Nanobody substitutions on a cysteine-rich surface of an EGF-like domain protein

The surface considered here lies near the C-terminal end of an EGF-like domain-containing protein from Aspidochirotida, where a short helix runs into a loop. It offers a greasy patch of isoleucine and cysteine, an exposed phenylalanine, backbone groups open to hydrogen bonding, and a positively charged tail of two arginines. The binder is a nanobody. No binding was measured for anything described below: structures and outcomes alike are computed.

Target sequence: MICINTQGSFTCECDSDHSWVENQCVANPYRSDLRCGGGFIAPNGDVAICNKDGVFYCCSNANWCGNTIHHCICSGCINYRGFRR
Starting nanobody: EVQLVESGGGLVQPGGSLRLSCAASGFTFSDAIMAWFRQAPGKEREGVSGIDIGDGTTYYADSVKGRFTISSDNAKNTVYLQMNSLRPEDTAVYYCARFDTEEEGGHIIITKEYWGKGTLVTVSS

Here is the predicted structure of the unmutated complex.
């Protein structure tokens, strides 16, 4: 966590491996290099996924996060935004 | 047996329009992603557009955004690709595809894929 003094106050930010959740820096389940799936470990220690709240929410069968049809629609692709109803 | 039959291909001048249809049979038209792929001579097959039949979410390749529109008529088990402002580089065999989906752990996984035989689109003056 990095805090910056702003005119007599503070703003705090998480590093690139963490996200601000409920006033805490929480280790991301996704990687900043956009790799995902088998062989790629996220900062939280689990197999990396893609950020469902970010731009690149699908993991391709080539282990890349993205939002194109090649990332989201293929055998072995995973769409992390895809809750149905 | 699952069958996908494409139609609507043909020869069109640059700037023109075509509408492709994909009639699907042999399964319930739900819980699937339907998509269009294309393959130009000497190139690998690439994704063009897709639609999740369950929630209506649409997908487009960057090269076709704003020009192509995917839609479905679930009562007819048919998916359409409206192609406007066609360019010579859109020349390809266009394939309809179906991807069966499952929800696992709050995300969607594709478990099986089916392909049509394709329809040729030629954009040339």
């Amino acid at each position: 966590m990095i805090c910056i003094n702003t005119q007599g106050s503070f703003t705090c930010e998480c590093d690139s491996d963490h996200s601000w959740v409920e006033n805490q820096c929480v280790a991301n389940p996704y990687r900043s290099d956009l790799r995902c799936g088998g062989g790629f470990i996220a900062p939280n220690g689990d197999v990396a996924i893609c950020n469902k709240d970010g731009v690149f929410y699908c993991c391709s069968n080539a282990n890349w996060c993205g939002n194109t049809i090649h990332h989201c629609i293929c055998s072995g692709c995973i769409n992390y935004r895809g809750f149905r109803r | 047996e699952v069958q996908l039959v494409e139609s609507g291909g043909g020869l069109v001048q640059p700037g023109g329009s075509l509408r492709l249809s994909c009639a699907a049979s042999g399964f319930t038209f739900s819980d699937a992603i339907m998509a269009w792929f294309r393959q130009a001579p000497g190139k690998e097959r690439e994704g063009v557009s897709g639609i999740d039949i369950g929630d209506g979410t649409t997908y487009y390749a960057d090269s076709v955004k704003g020009r192509f529109t995917i839609s479905s008529d679930n009562a007819k088990n048919t998916v359409y690709l409206q192609m406007n402002s066609l360019r010579p580089e859109d020349t390809a065999v266009y394939y309809c595809a179906r991807f069966d989906t499952e929800e696992e752990g709050g995300h969607i996984i594709i478990t099986k894929e089916y392909w049509g035989k394709g329809t040729l689109v030629t954009v040339s003056s």

Residues are numbered sequentially along each chain. In the starting model, the binder's Ile33, Phe99 and Ile110 packed against the target's Ile73, and Tyr59 covered Cys72 and Ile73 while hydrogen bonding to Asn79. Binder His107 lay on Ile78 and Tyr80. Ile108 paired backbone to backbone with Asn79 and rested on Gly82. Asp52 formed a salt bridge with Arg84, and Thr101 hydrogen bonded to the same arginine.

Trial 1 combined A35I in CDR1 with G106P in CDR3. Ala35 made slight contact with the target's Ile73, and Gly106 with Tyr80, Gly82 and Phe83. For this variant, predicted binding to the target probably deteriorated, and the parent stayed in place. The model gave no trustworthy placement, so new contacts cannot be read. Proline stiffens a backbone, which may have suited this loop poorly.

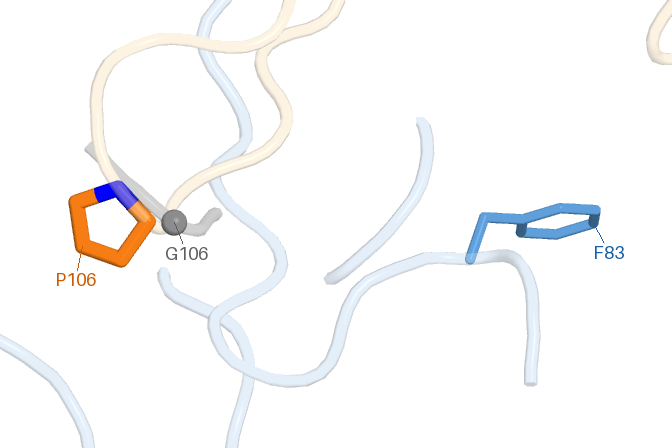
G106P in close-up, with the old residue in gray, the new one in orange and the target's Phe83 in blue. Only one of the repeated predictions is pictured each time, with dashes for its possible hydrogen bonds; a bond that most other predictions lack is treated as absent in the text.

Trial 2 combined A35V with I108T. Ala35 again touched Ile73 lightly, while Ile108 held its backbone pairing with Asn79 and its packing on Gly82. Think of the pair as a predicted downgrade to binding; the parent was retained. Again no reliable pose emerged, so the contacts do not show which substitution was at fault.

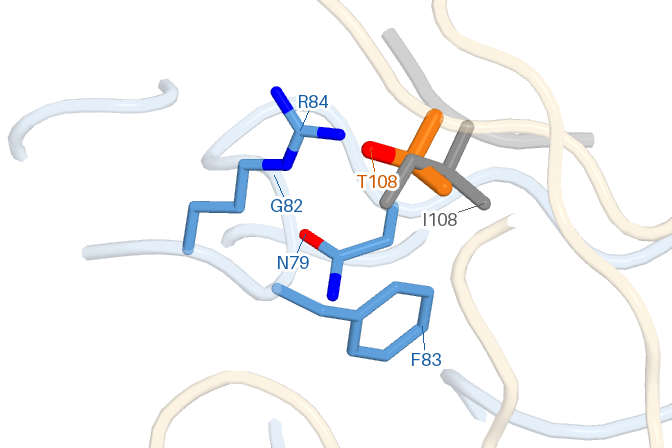
I108T in close-up, with the target's Asn79, Gly82, Phe83 and Arg84.

Trial 3 combined D100E with I110V, both in CDR3. Asp100 had no steady contact with the target; Ile110 packed on Ile73, Cys74 and Ser75. The variant's predicted affinity for the target increased, and it became the parent. Val110 kept only Cys74, while the binder's Tyr60 gained a backbone pairing with the target's Ile69. That gain may have helped, but the contacts do not fully explain the result.

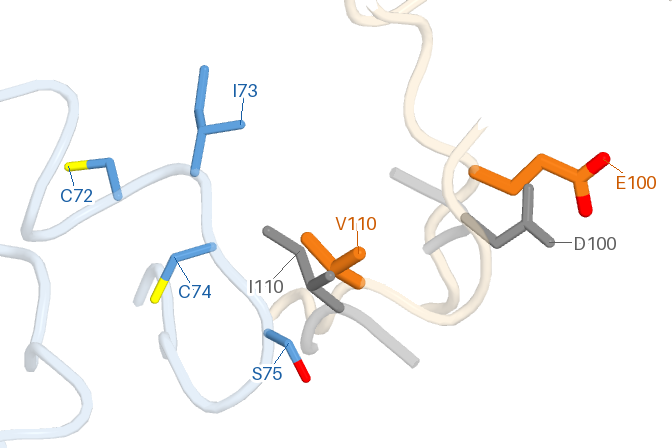
I110V and D100E in close-up, with the target's Cys72, Ile73, Cys74 and Ser75.

Trial 4 combined I33V in CDR1 with T57S in CDR2. Ile33 packed on the target's Ile73 and Phe83, and Thr57 lightly touched Tyr57. Our model suggested that the pair hinders recognition of the target, so the parent stood. No dependable pose was returned. Valine is smaller than isoleucine and may have filled the greasy contact less well.

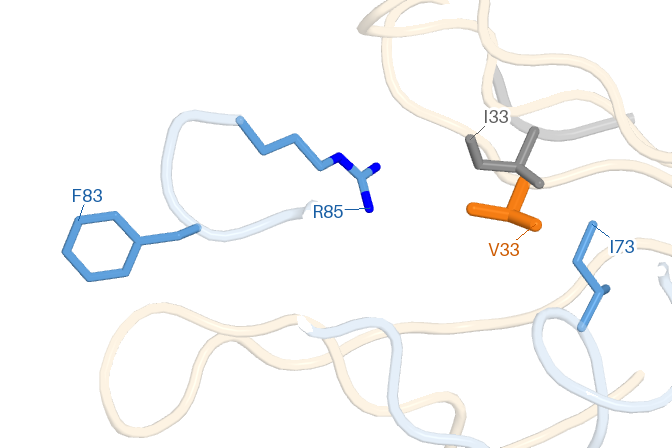
I33V in close-up, with the target's Ile73, Phe83 and Arg85.

Trial 5 combined A35M with G50H. Ala35 made a glancing contact with the target's Ile69, and Gly50 with Ile69 and Ile73. With both installed, the nanobody was predicted to prove a far inferior binder, and the parent was kept. The pose was not reliable. Both new side chains are much larger than the old, so crowding is a plausible cause.

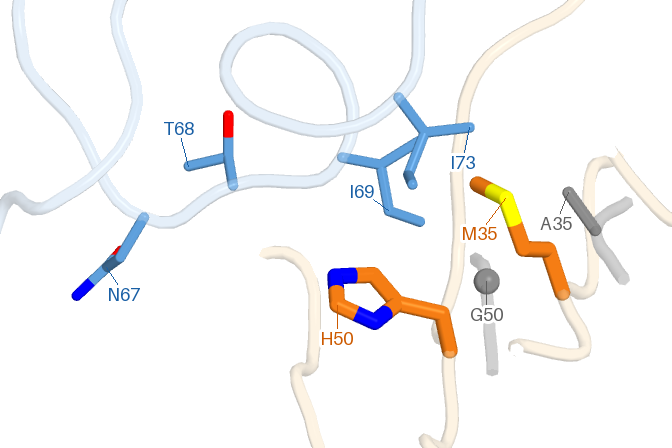
G50H and A35M in close-up, with the target's Asn67, Thr68, Ile69 and Ile73.

Trial 6 combined Y59E with F99D. Tyr59 packed on the target's Tyr57, Ile69, Cys72 and Ile73 and hydrogen bonded to Asn79; Phe99 packed on Ile73. For this variant, predicted binding probably deteriorated, leaving the parent unchanged. The model could not place it with confidence. Two aromatic rings had given way to negative charges, which are likely to be poorly suited to a greasy patch.

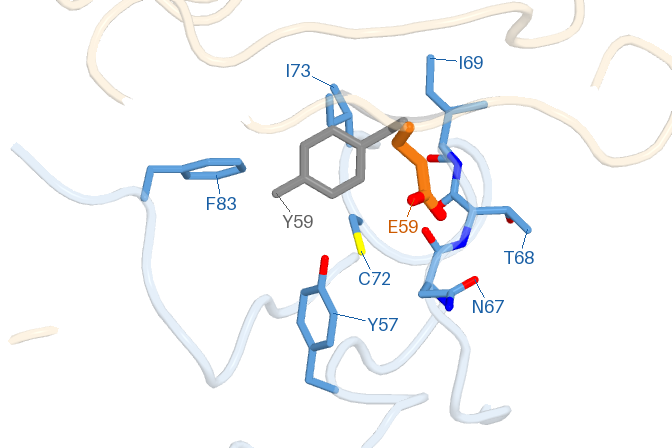
Y59E, laid onto the earlier design's pose, with the target's Tyr57, Asn67, Thr68, Ile69, Cys72, Ile73 and Phe83.

Trial 7 combined T57I, H107Y and I108T. Thr57 touched the target's Tyr57 lightly, His107 packed on Ile78 and Tyr80, and Ile108 paired with Asn79 through the backbone while packing on Gly82 and Phe83. Think of the trio as a predicted upgrade to binding; it became the parent. Residues 57 and 107 kept their contacts. Thr108 kept its own and added a side-chain hydrogen bond to the backbone of Phe83, and the binder's Asp52 gained one to the backbone of Arg84. The new polar contacts probably contributed.

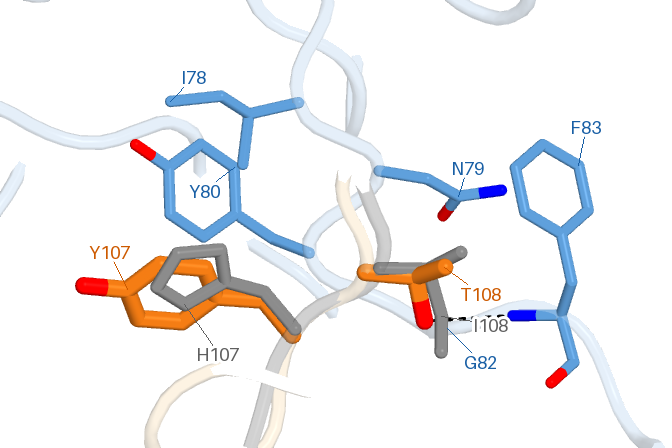
I108T and H107Y in close-up, with the target's Ile78, Asn79, Tyr80, Gly82 and Phe83.

Trial 8 combined T108S with K112N. Thr108 held the contacts just described, whereas Lys112 had no steady target contact. The variant's predicted affinity increased, making it the new parent. Ser108 preserved every contact of Thr108. Elsewhere, the binder's Ala61 reached the target's His70, and Val110 gained Phe83 and a backbone pairing with Gly76, though Tyr107 lost Ile78. Serine is smaller but keeps the hydroxyl, which may be what this position needs.

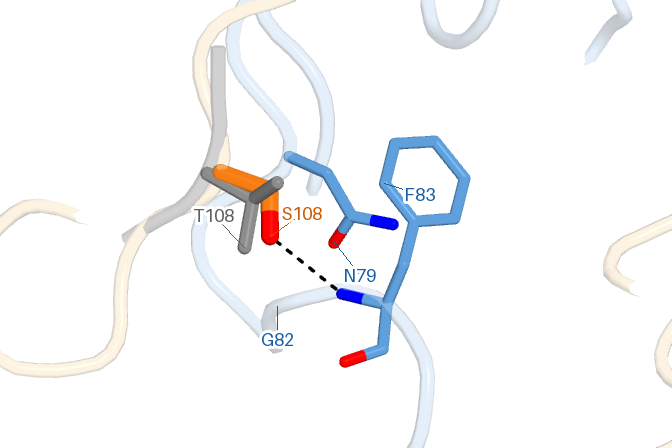
T108S in close-up, with the target's Asn79, Gly82 and Phe83.

Trial 9 combined Y107H with S108I. Tyr107 packed on the target's Tyr80, and Ser108 joined Asn79, Gly82 and Phe83 as before. Our model suggested that the pair strongly hinders recognition, so the parent remained. His107 regained Ile78, but Ile108 lost both contacts with Phe83, and the binder's Ile33, Asp52 and Tyr59 also came away from that residue. Isoleucine has no hydroxyl to replace serine's hydrogen bond, a likely part of the loss.

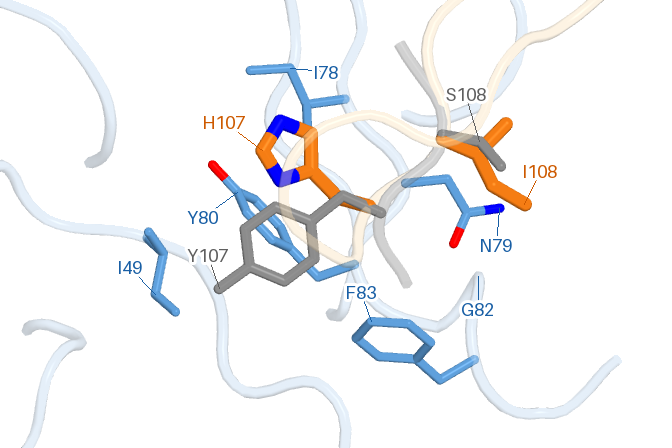
S108I and Y107H in close-up, with the target's Ile49, Ile78, Asn79, Tyr80, Gly82 and Phe83.

Trial 10 combined Y59Q with F99T. Tyr59 packed on the target's Ile69, Cys72, Ile73 and Phe83, and Phe99 on Ile73. With both installed, the nanobody was predicted to prove a far inferior binder, and the parent was retained. No trustworthy pose was available. The loss of two aromatic side chains from a greasy contact is the probable reason.

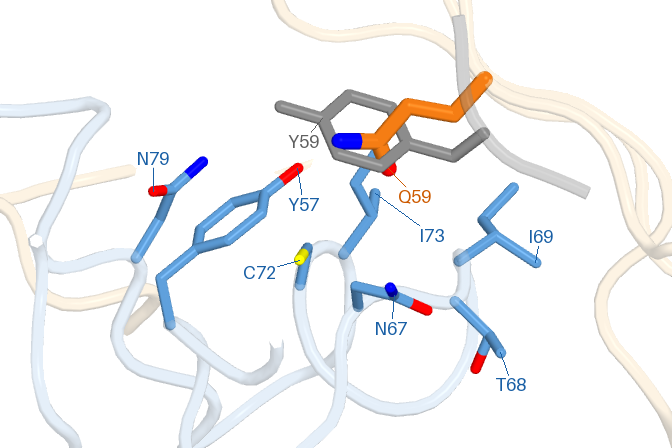
Y59Q in close-up, with the target's Tyr57, Asn67, Thr68, Ile69, Cys72, Ile73 and Asn79.

Trial 11 combined Y107M with I109T. Tyr107 packed on the target's Tyr80, and Ile109 on Ile78. For this variant, predicted binding probably improved, and it became the parent. Met107 covered both Ile78 and Tyr80, and Thr109 still packed on Ile78. Val110, however, lost Phe83 and its backbone pairings with Gly76 and Cys77. Methionine's greasy side chain may suit the first two residues, but the contacts give a mixed account.

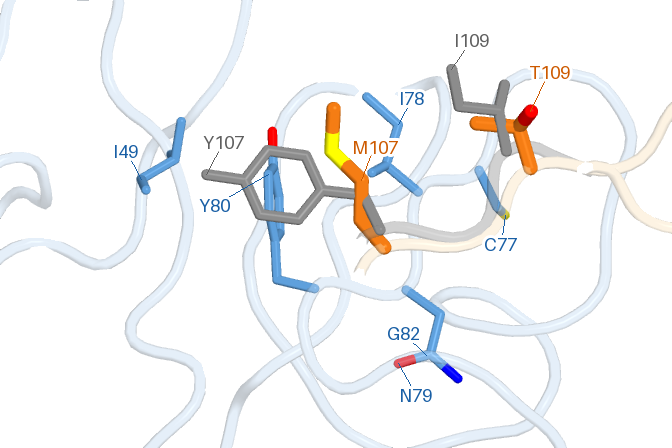
Y107M and I109T in close-up, with the target's Ile49, Cys77, Ile78, Asn79, Tyr80 and Gly82.

Trial 12 combined F99L with S108I. Phe99 packed on the target's Ile73; Ser108 held Asn79, Gly82 and Phe83, including its side-chain hydrogen bond. Think of the pair as a large predicted downgrade; the parent stood. Leu99 still packed on Ile73, and Ile108 kept its packing and backbone pairing but not the side-chain bond. The binder's Glu103 also lost its salt bridge with Arg84. Lost polar contacts are the likelier explanation.

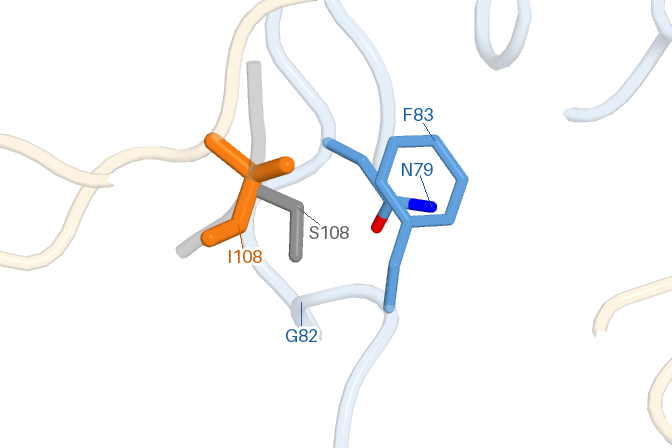
S108I in close-up, with the target's Asn79, Gly82 and Phe83.

Trial 13 combined I33H with F99M. Ile33 packed on the target's Ile73 and Phe83, and Phe99 on Ile73. The variant's predicted affinity decreased greatly, so the parent was kept. His33 retained only Phe83, while Met99 still met Ile73. Hydrogen bonds to Arg84 from the binder's Asp31, Asp52 and Thr101 disappeared. Histidine is more polar than isoleucine, probably a poorer match for Ile73.

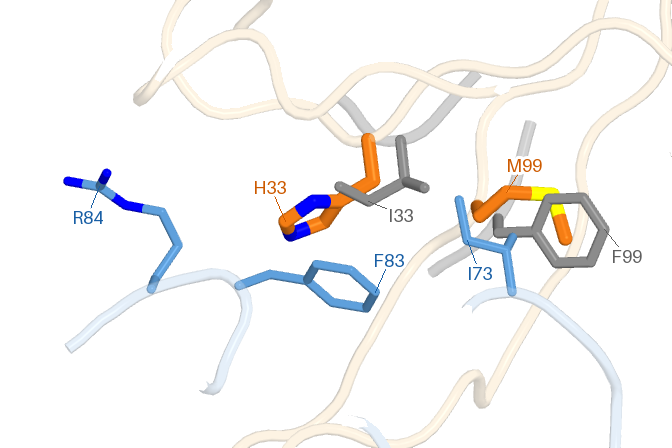
I33H and F99M in close-up, with the target's Ile73, Phe83 and Arg84.

Trial 14 combined D31S with D52W. Asp31 packed on the target's Arg84 and hydrogen bonded to it through its own backbone; Asp52 packed on Phe83 and Arg84 and bonded to the latter's backbone. Our model suggested that the pair severely hinders recognition, and the parent remained. Ser31 moved to Phe83, and Trp52 packed on Ile73, Asn79 and Phe83, but neither kept Arg84. Removing two negative charges beside an arginine probably cost more than the new packing returned.

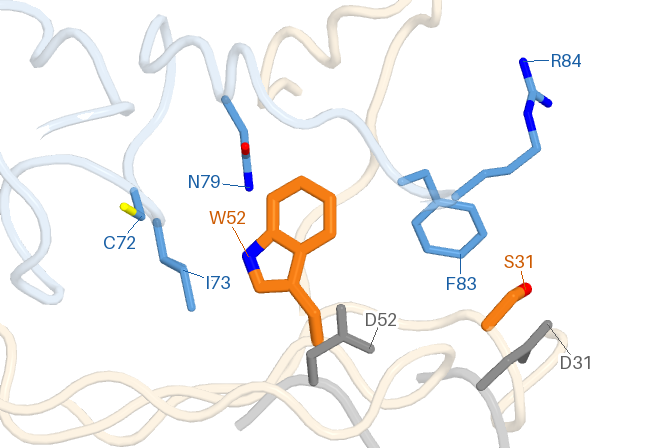
D52W and D31S in close-up, with the target's Cys72, Ile73, Asn79, Phe83 and Arg84.

Trial 15 combined I57T, S108I and T109I. Ile57 touched the target's Tyr57 lightly, Ser108 held Asn79, Gly82 and Phe83, and Thr109 packed on Ile78. With all three installed, the nanobody was predicted to prove a far inferior binder, and the parent was retained. Ile108 again lacked the side-chain bond to Phe83, Ile109 only grazed Cys77 and Ile78, and Thr57 changed little. The binder's Asp52 and Glu103 lost polar contacts with Arg84. The missing serine hydroxyl is again a plausible contributor.

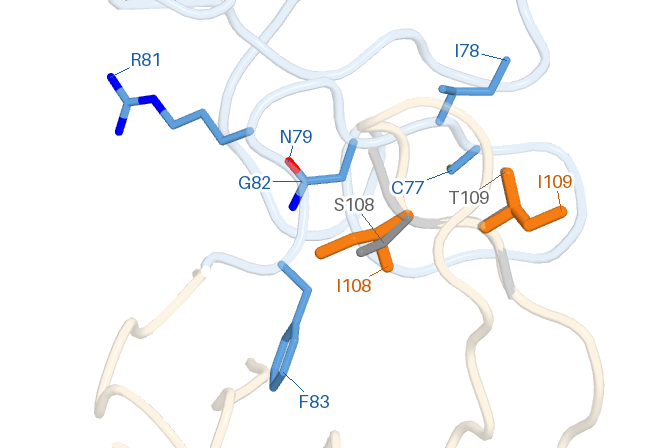
S108I and T109I in close-up, with the target's Cys77, Ile78, Asn79, Arg81, Gly82 and Phe83.

Trial 16 combined Y59V with T101S. Tyr59 packed on the target's Tyr57, Ile69, Cys72, Ile73 and Phe83; Thr101 packed on Phe83 and hydrogen bonded to Arg84. For this variant, predicted binding probably deteriorated, and the parent stood. Val59 gained Thr68 but lost Tyr57 and Phe83, while Ser101 lost its bond to Arg84. Valine is smaller than tyrosine and lacks its ring, which may explain the narrower reach.

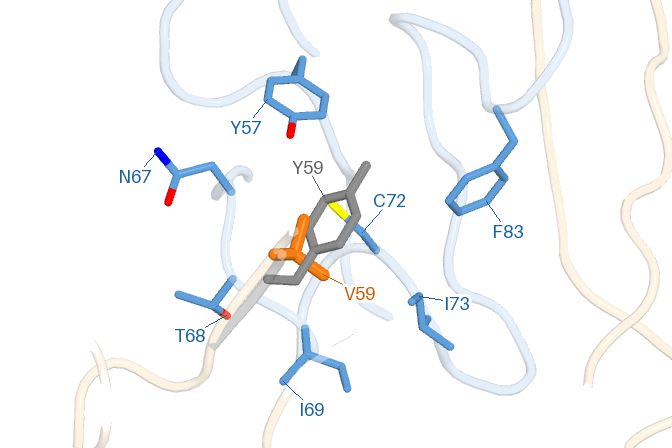
Y59V in close-up, with the target's Tyr57, Asn67, Thr68, Ile69, Cys72, Ile73 and Phe83.

The best design overall was therefore the one formed in trial 11, predicted to be far better than the start. It carries T57I, D100E, H107M, I108S, I109T, I110V and K112N.

Final nanobody: EVQLVESGGGLVQPGGSLRLSCAASGFTFSDAIMAWFRQAPGKEREGVSGIDIGDGITYYADSVKGRFTISSDNAKNTVYLQMNSLRPEDTAVYYCARFETEEEGGMSTVTNEYWGKGTLVTVSS

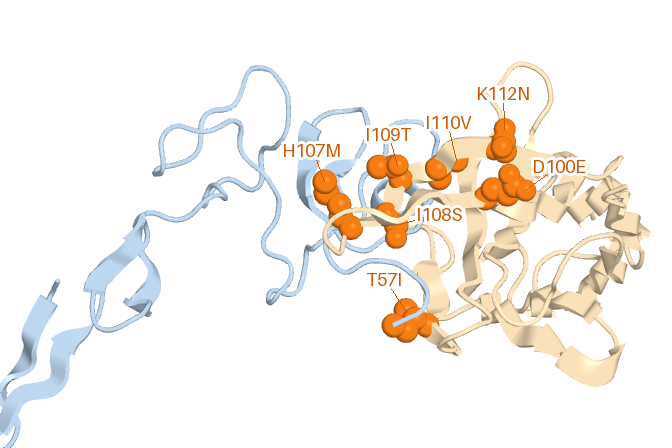
The whole final complex, target in pale blue and binder in pale orange, with the side chains that differ from the start shown as orange spheres.

The predictions favor a binder that meets this target's greasy patch with greasy side chains and its arginine tail with acids. Tyrosine at 59 spans the patch from Tyr57 to Phe83; glutamate, glutamine and valine there all belonged to losing variants. Phenylalanine at 99 and isoleucine at 33 cover Ile73, and no replacement tried at either position was carried forward. Each was tested alongside another substitution, so its own share of the loss is uncertain.

Position 108 favors a small side chain with a hydroxyl, able to bond to the backbone of Phe83. Threonine and then serine appeared in improved designs, though threonine also appeared in a losing pair, and every return to isoleucine accompanied a large loss. At 107, a side chain that packs on Tyr80 is wanted; methionine, which also covers Ile78, is in the best design. Threonine at 109 is compatible with Ile78.

Near Arg84, the predictions favor keeping Asp31, Asp52 and Glu103, with Thr101 adding a hydrogen bond. What to avoid, with the same caution about paired substitutions, is charge or lost bulk in the greasy patch, larger residues at Ala35 and Gly50, proline at Gly106, and trading the acids beside Arg84 for uncharged side chains.